Tuning a nanobody against a TRAM domain protein

We start with a nanobody of 117 residues that has no settled way of sitting on its target, a TRAM domain-containing protein from Methanosarcinaceae. All structures and binding effects here are model predictions, and experiments might show something different.

Here is the target: MSEVNESDRFECVVINVIDSLMWKGVVVEETRSGGRVYFGKVKPDNFNYGPGDILYLGVKKLPYGTEEMSAEVSLYDSEDRKLDWTFI

And here is the starting binder: QVQLQESGGGLVEAGGSLRLSCLGSGLDFDGNSVGWFRQAPGKEREFVASIQGFVGITNYADSVKGRFTISRDNAKNTVYLQMSSLKPEDTAVYYCAGKESVDSKVWGQGTQVTVSS

Co-folded model of the target and the binder:
Amino acid sequence: MSEVNESDRFECVVINVIDSLMWKGVVVEETRSGGRVYFGKVKPDNFNYGPGDILYLGVKKLPYGTEEMSAEVSLYDSEDRKLDWTFI
Amino acid sequence: QVQLQESGGGLVEAGGSLRLSCLGSGLDFDGNSVGWFRQAPGKEREFVASIQGFVGITNYADSVKGRFTISRDNAKNTVYLQMSSLKPEDTAVYYCAGKESVDSKVWGQGTQVTVSS
Repeated sequence: MSEVNESDRFECVVINVIDSLMWKGVVVEETRSGGRVYFGKVKPDNFNYGPGDILYLGVKKLPYGTEEMSAEVSLYDSEDRKLDWTFI
Repeated sequence: QVQLQESGGGLVEAGGSLRLSCLGSGLDFDGNSVGWFRQAPGKEREFVASIQGFVGITNYADSVKGRFTISRDNAKNTVYLQMSSLKPEDTAVYYCAGKESVDSKVWGQGTQVTVSS
């Protein structure tokens, strides 16, 4: 297993966008692993991405987690601005 | 302001069951991204279970797999932790944490679970 740093970024591709009047959800796929993550609070006013667009994931291992790979995952744009986060 | 309120803790004999509830209030609470954590006296807070996404993807610490189940009721803004086959080592204060906004998280005050042998 490779070490994961909070400053590391992992390329992902937008797979699907779930649109509503107030909120936009997005499914991304991390390019290396093919792992998929859903973000459910990406605000529409700040989110102008669609399928095929490139975004970035950051991973923070939860403090005092077990050996399980429990983490907070955050979604970033190319300027390293945080767009959303979730538990995994 | 977002607030989380845990409830359902108590004293139970080993082998018993409890259901914890995490009630959210506030405009930005996202019941789709909630985690349960616990902290025993003299120990660090540890991850127990999480639920994420509209499809309800769940994760569990190995120590609770098969015994604990996380679920949610979005109409009630509530996430549940059903605990079964409880052991003395499950004794802890249980906290829920939720997504408040795109860049912030909120914690509840905790509920005590005590499992007697």

Numbering runs sequentially along each chain, without an antibody scheme. Each variant is made from the best design so far, which we call the baseline.

We begin with F54→W in the binder's CDR2 loop and S101→W in CDR3, where neither original residue has dependable contacts. The predicted outcome for binding is essentially no change. The larger rings leave the placement uncertain, and we keep the starting design.

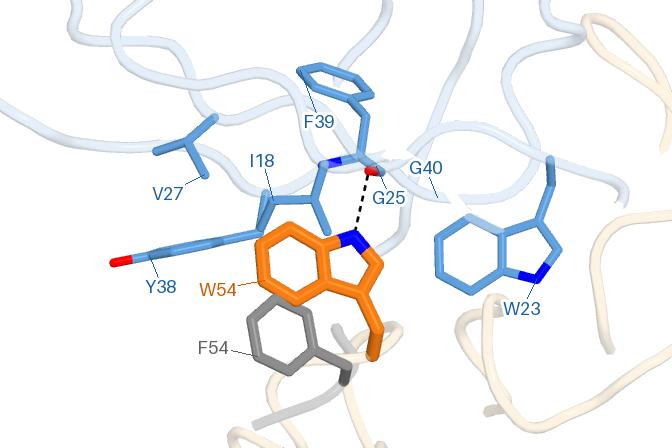
F54→W near target W23, Y38 and F39, with the old side chain gray, the new one orange and target residues blue. Each close-up shows one of several predicted models, with close polar atoms joined by dashes; only those that persist from model to model count as bonds in the text.

Next come F29→Y in CDR1 and K99→E in CDR3, again without reliable contacts to go on. Our model suggests that the pair hinders recognition of the target. The binder remains unplaced, so contacts cannot tell us why.

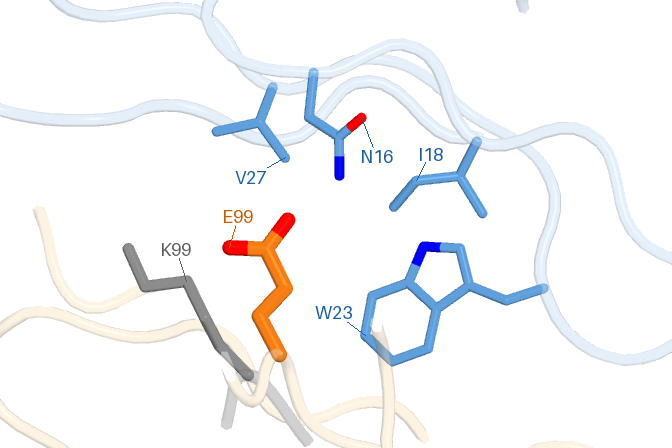
K99→E near target N16, I18 and W23, with the old binder laid onto the new pose.

Now take G53→E and I57→S, both in the still unplaced CDR2. One would expect this variant to bind more tightly than the baseline. A credible pose appears, with binder E53 resting against target G40 and hydrogen bonding to its backbone, though close to the like charge of target D84. Binder S57 makes no lasting contact. We cannot divide the credit, and both substitutions go forward.

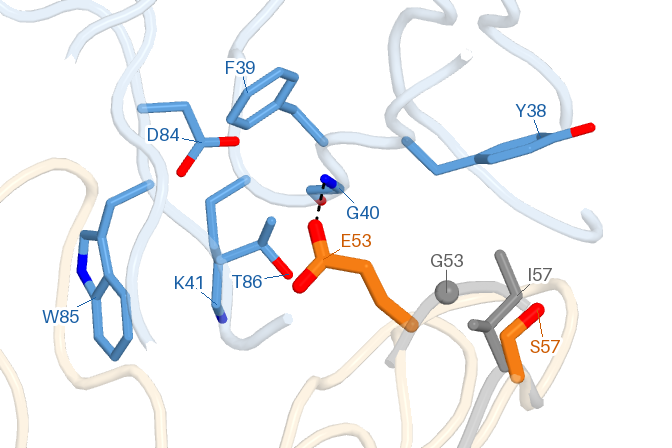
G53→E and I57→S, with target Y38, G40 and D84.

In CDR1 we try G31→R, N32→H and G35→L. Binder G31 has no regular partner, while N32 and G35 graze target K41 and F87, respectively. Together the substitutions greatly weaken predicted binding. The pose becomes uncertain, perhaps through crowding or through added positive charge near target lysines.

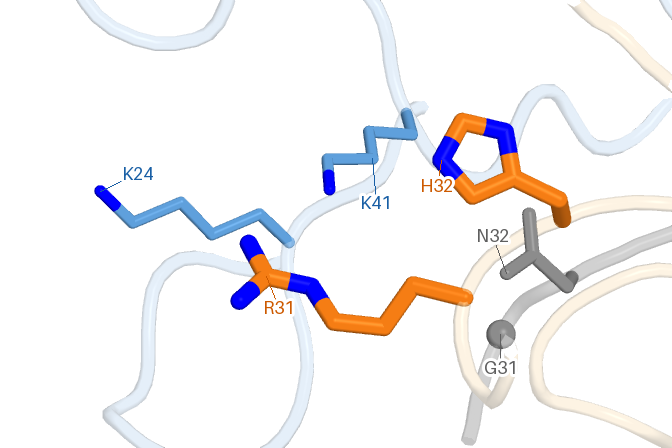
G31→R and N32→H, with target K24 and K41.

The next variant combines G31→Y, E53→P and V102→K. In the baseline, G31 lacks a partner, E53 bonds to target G40, and V102 lies against target K41, L83 and D84. In simulations of the complex, this variant binds far more favorably.

Binder Y31 now meets target W23, and its backbone hydrogen bonds to target Y38, against which binder P53 also rests. Binder K102 stays against target L83 and D84. Elsewhere, binder L27 and S33 gain packing with target V42 and F87, respectively, and binder S50 bonds to the backbone of target I88. Removing an acid and adding a base near target D84 plausibly helps, as may the new aromatic packing, but no substitution is tested alone. All three enter the baseline.

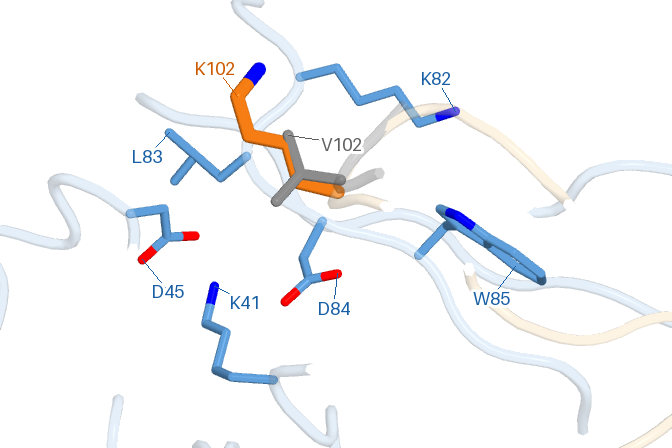
V102→K, with target K41, L83 and D84.

From there we make G26→V and K102→I. The glycine brushes target V42, and the lysine lies along target L83 and D84. The predicted outcome is a large decline. Binder I102 contacts target K82 and D84 and makes backbone hydrogen bonds to K82 and W85, while binder V26 finds no steady partner. The pose shifts, and the likely cost is in CDR1, where L27 leaves target V42 and Y31 trades target W23 and Y38 for S20 and G40.

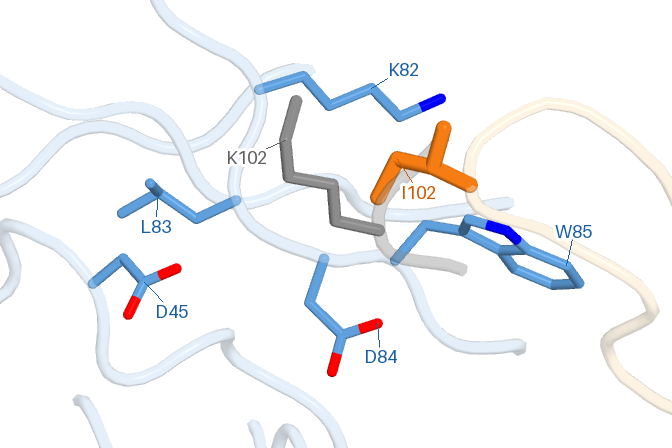
K102→I, with target K82, D84 and W85.

Consider G35→S, F54→L and A97→I. The two small residues skim target F87, and F54 sits against target W23 and Y38. Our model suggests that this combination severely hinders recognition. No reliable placement remains. Leucine may be a poor replacement for a flat ring among aromatics, or the enlarged residues may not fit.

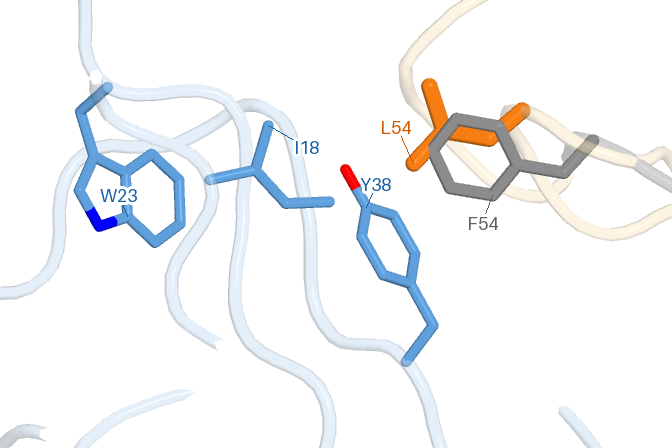
F54→L, with target I18, W23 and Y38.

Now we replace two CDR3 lysines, with K102→V and K105→A. The first contacts target L83 and D84. The second lies across target W85 and F87 and forms a salt bridge with E72, although target K60 is nearby. One would expect this variant to bind far more weakly. Binder V102 turns to target K82, A105 keeps only target W85, and CDR1 loses contacts too. The missing salt bridge is a plausible contributor.

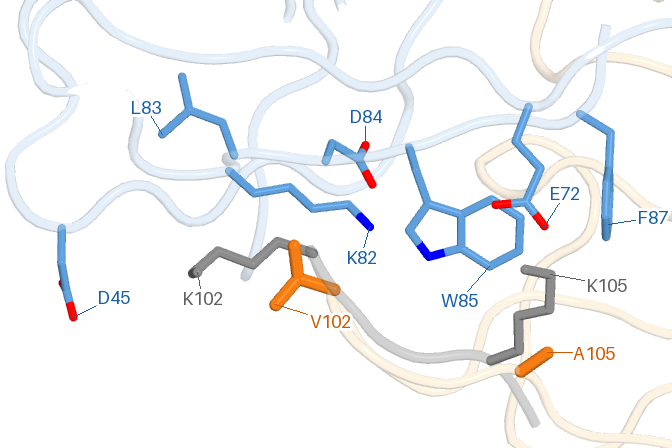
K102→V and K105→A, with target E72, K82, D84 and W85.

Another pair is K102→Y and S104→V, replacing the lysine beside target L83 and D84 and a serine whose backbone bonds to target W85. These substitutions sharply weaken modelled binding. Binder Y102 keeps both partners and adds target K43 and a backbone bond to W85, but binder V104 hardly reaches that tryptophan. The binder also loses the L27 contact with target V42 and the Y31 bond to target Y38, so the losses apparently outweigh the gains.

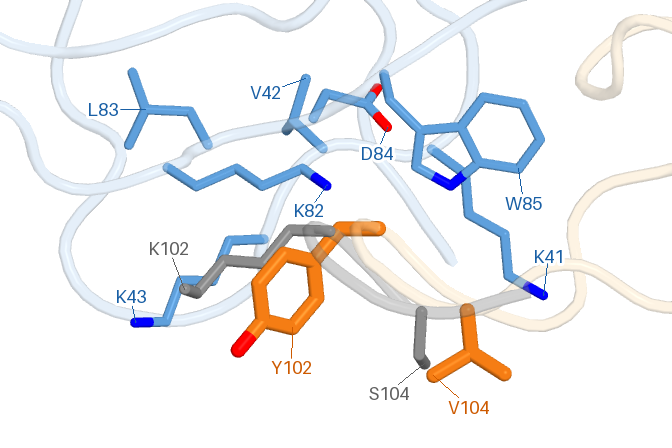
K102→Y and S104→V, with target K43, L83, D84 and W85.

We turn to Y31→V and K102→H. The tyrosine engages target W23 and Y38, and the lysine target L83 and D84. In simulations, this variant binds much less favorably than the baseline. Binder H102 keeps the lysine's partners, whereas V31 only grazes target G40 and K41, and the binder's framework loses packing with target L62 and Y64. Losing the tyrosine ring may matter, as may histidine's being mostly uncharged.

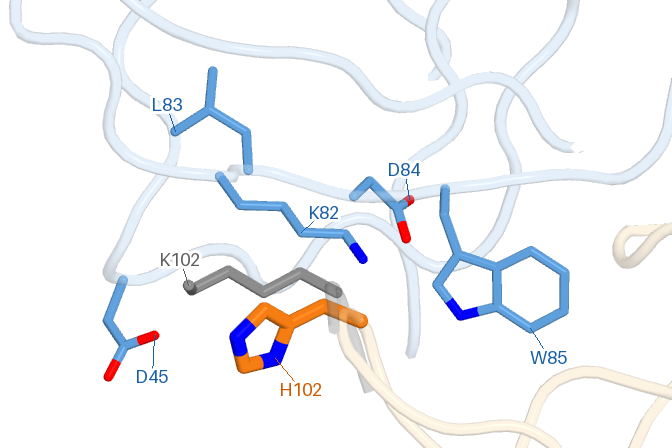
K102→H, with target D45, L83 and D84.

With Y31→L and A97→P, we replace that same partner of target W23 and Y38, plus an alanine in light contact with target F87. The computed outcome is a steep decline. The model no longer settles on a pose. Leucine may fail to stand in for the ring, or proline may distort the strand leading into CDR3.

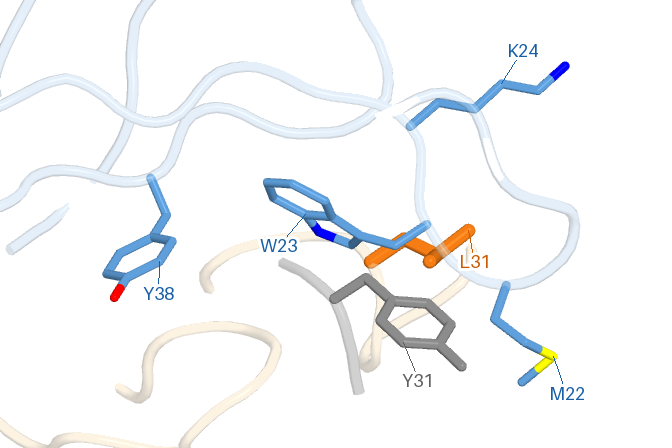
Y31→L, with target W23 and Y38.

Next are K99→Y and K102→Q. Binder K99 hydrogen bonds to the backbones of target G40 and W85, lies against V42 and W85, and forms a salt bridge with D84. Binder K102 adjoins target L83 and D84. Our model suggests that the pair strongly hinders recognition. The placement becomes unreliable, plausibly because two positive charges disappear from around the target's aspartate.

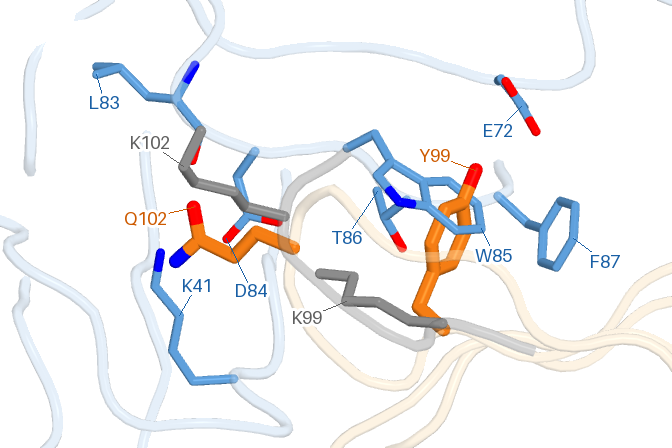
K99→Y and K102→Q laid onto the baseline pose, with target L83, D84 and W85.

Then we have G26→P, Q52→L and K99→F. Binder G26 brushes target V42, Q52 bonds to the backbone of target F87 and touches I88, and K99 links target G40, V42, D84 and W85. One would expect much weaker binding from this variant. There is no trustworthy pose to inspect, but neither leucine nor phenylalanine can make side-chain hydrogen bonds, which may explain the loss.

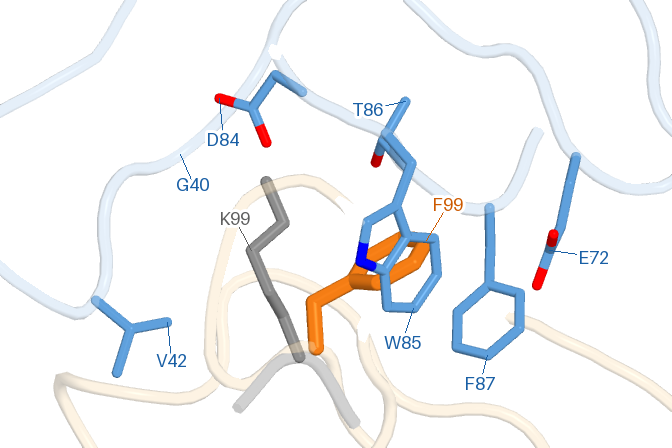
K99→F laid onto the baseline pose, with target G40, D84 and W85.

Take S101→D with K102→V. The serine's backbone bonds to target W85, next to the lysine's contacts with target L83 and D84. This pair greatly weakens predicted binding. Binder D101 preserves the bond, but V102 moves to target K82, the pose shifts, and CDR1 loses its contacts with target V42, W23 and Y38. A more negative loop probably suits the neighbourhood of target D84 poorly.

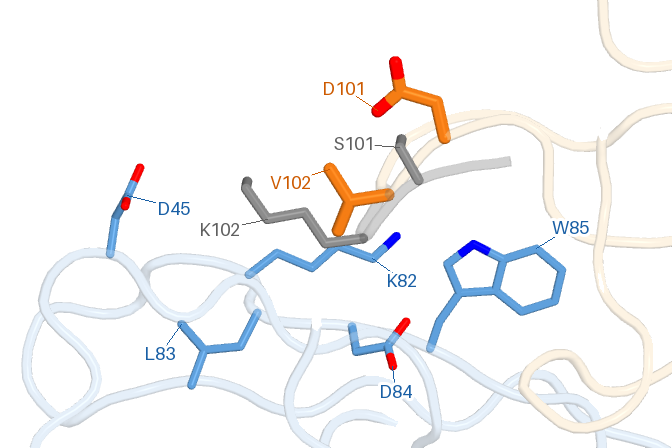
K102→V and S101→D, with target K82, D84 and W85.

Now come N32→S, S33→N and S50→K. Binder N32 lightly touches target G40, K41 and V42. Both serines rest against target F87, with S33 bonding to target T86 and the F87 backbone, and S50 to the backbone of target I88. In simulations, the variant binds far less favorably. Its placement is uncertain, and a reasonable guess is that these close polar contacts leave little room for longer side chains.

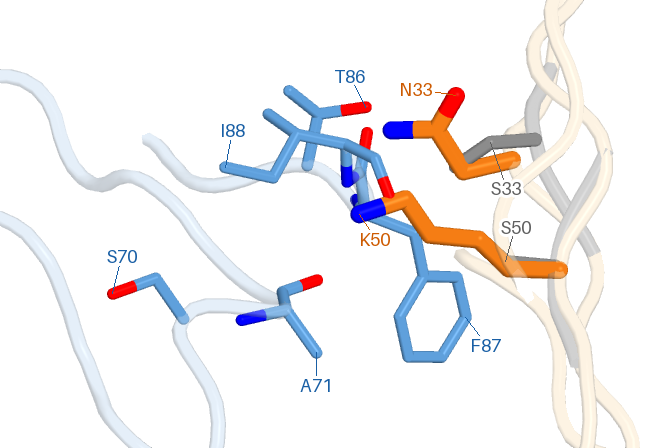
S33→N and S50→K laid onto the baseline pose, with target T86, F87 and I88.

We also try P53→Y and S104→L. The proline leans on target Y38, and the serine's backbone bonds to target W85. The predicted outcome is a large decline. Binder Y53 has no stable partner, L104 merely grazes target W85, and binder L27, Y31 and D103 each lose an interaction. The extra bulk may keep the loops from seating.

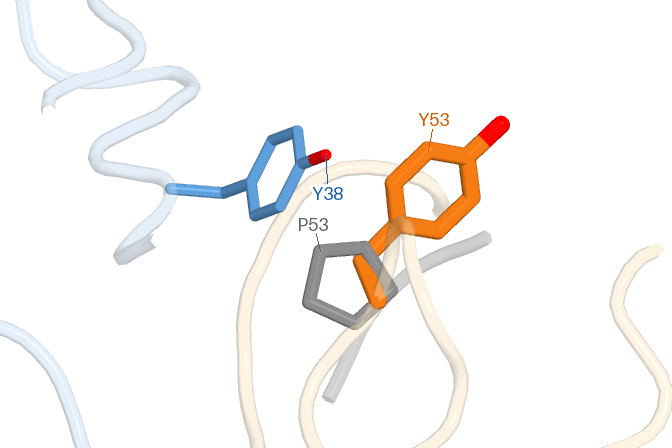
P53→Y, with target Y38.

The best design overall therefore carries G31→Y, G53→P, I57→S and V102→K. It is predicted to bind far better than the start, with moderate confidence in the modelled interface.

Its sequence is: QVQLQESGGGLVEAGGSLRLSCLGSGLDFDYNSVGWFRQAPGKEREFVASIQPFVGSTNYADSVKGRFTISRDNAKNTVYLQMSSLKPEDTAVYYCAGKESKDSKVWGQGTQVTVSS

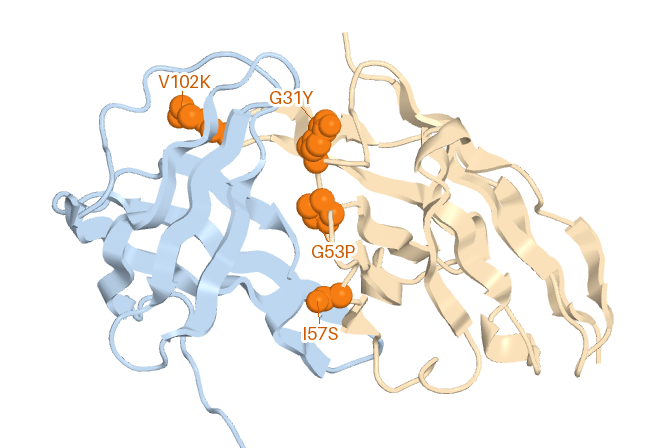
The whole final complex, with the target pale blue, the binder pale orange and side chains that differ from the start as orange spheres.

So what does this target want? The predictions favor a CDR3 that follows the target from K82 to F87, with lysines at binder positions 99 and 105 pairing with target D84 and E72, and another at 102 beside target L83 and D84. Binder S101 and S104 add backbone bonds to target W85. At the target's aromatic W23 and Y38, the predictions favor the rings of binder Y31 and F54 and a compact P53, while binder L27 covers target V42.

Along target T86 to I88, they favor neutral hydrogen-bonding side chains, namely binder S33, S50, Q52 and N59. The framework takes part too, with binder F37 and F47 against target L62, and binder E46, A61 and D62 around target Y64.

The changes to avoid, on these predictions, are removing the CDR3 lysines, trading the aromatics at binder 31 and 54 for aliphatic side chains, and enlarging the small residues at binder 33, 35, 50, 97 and 104. Because the substitutions always come in groups, each of these preferences remains an inference.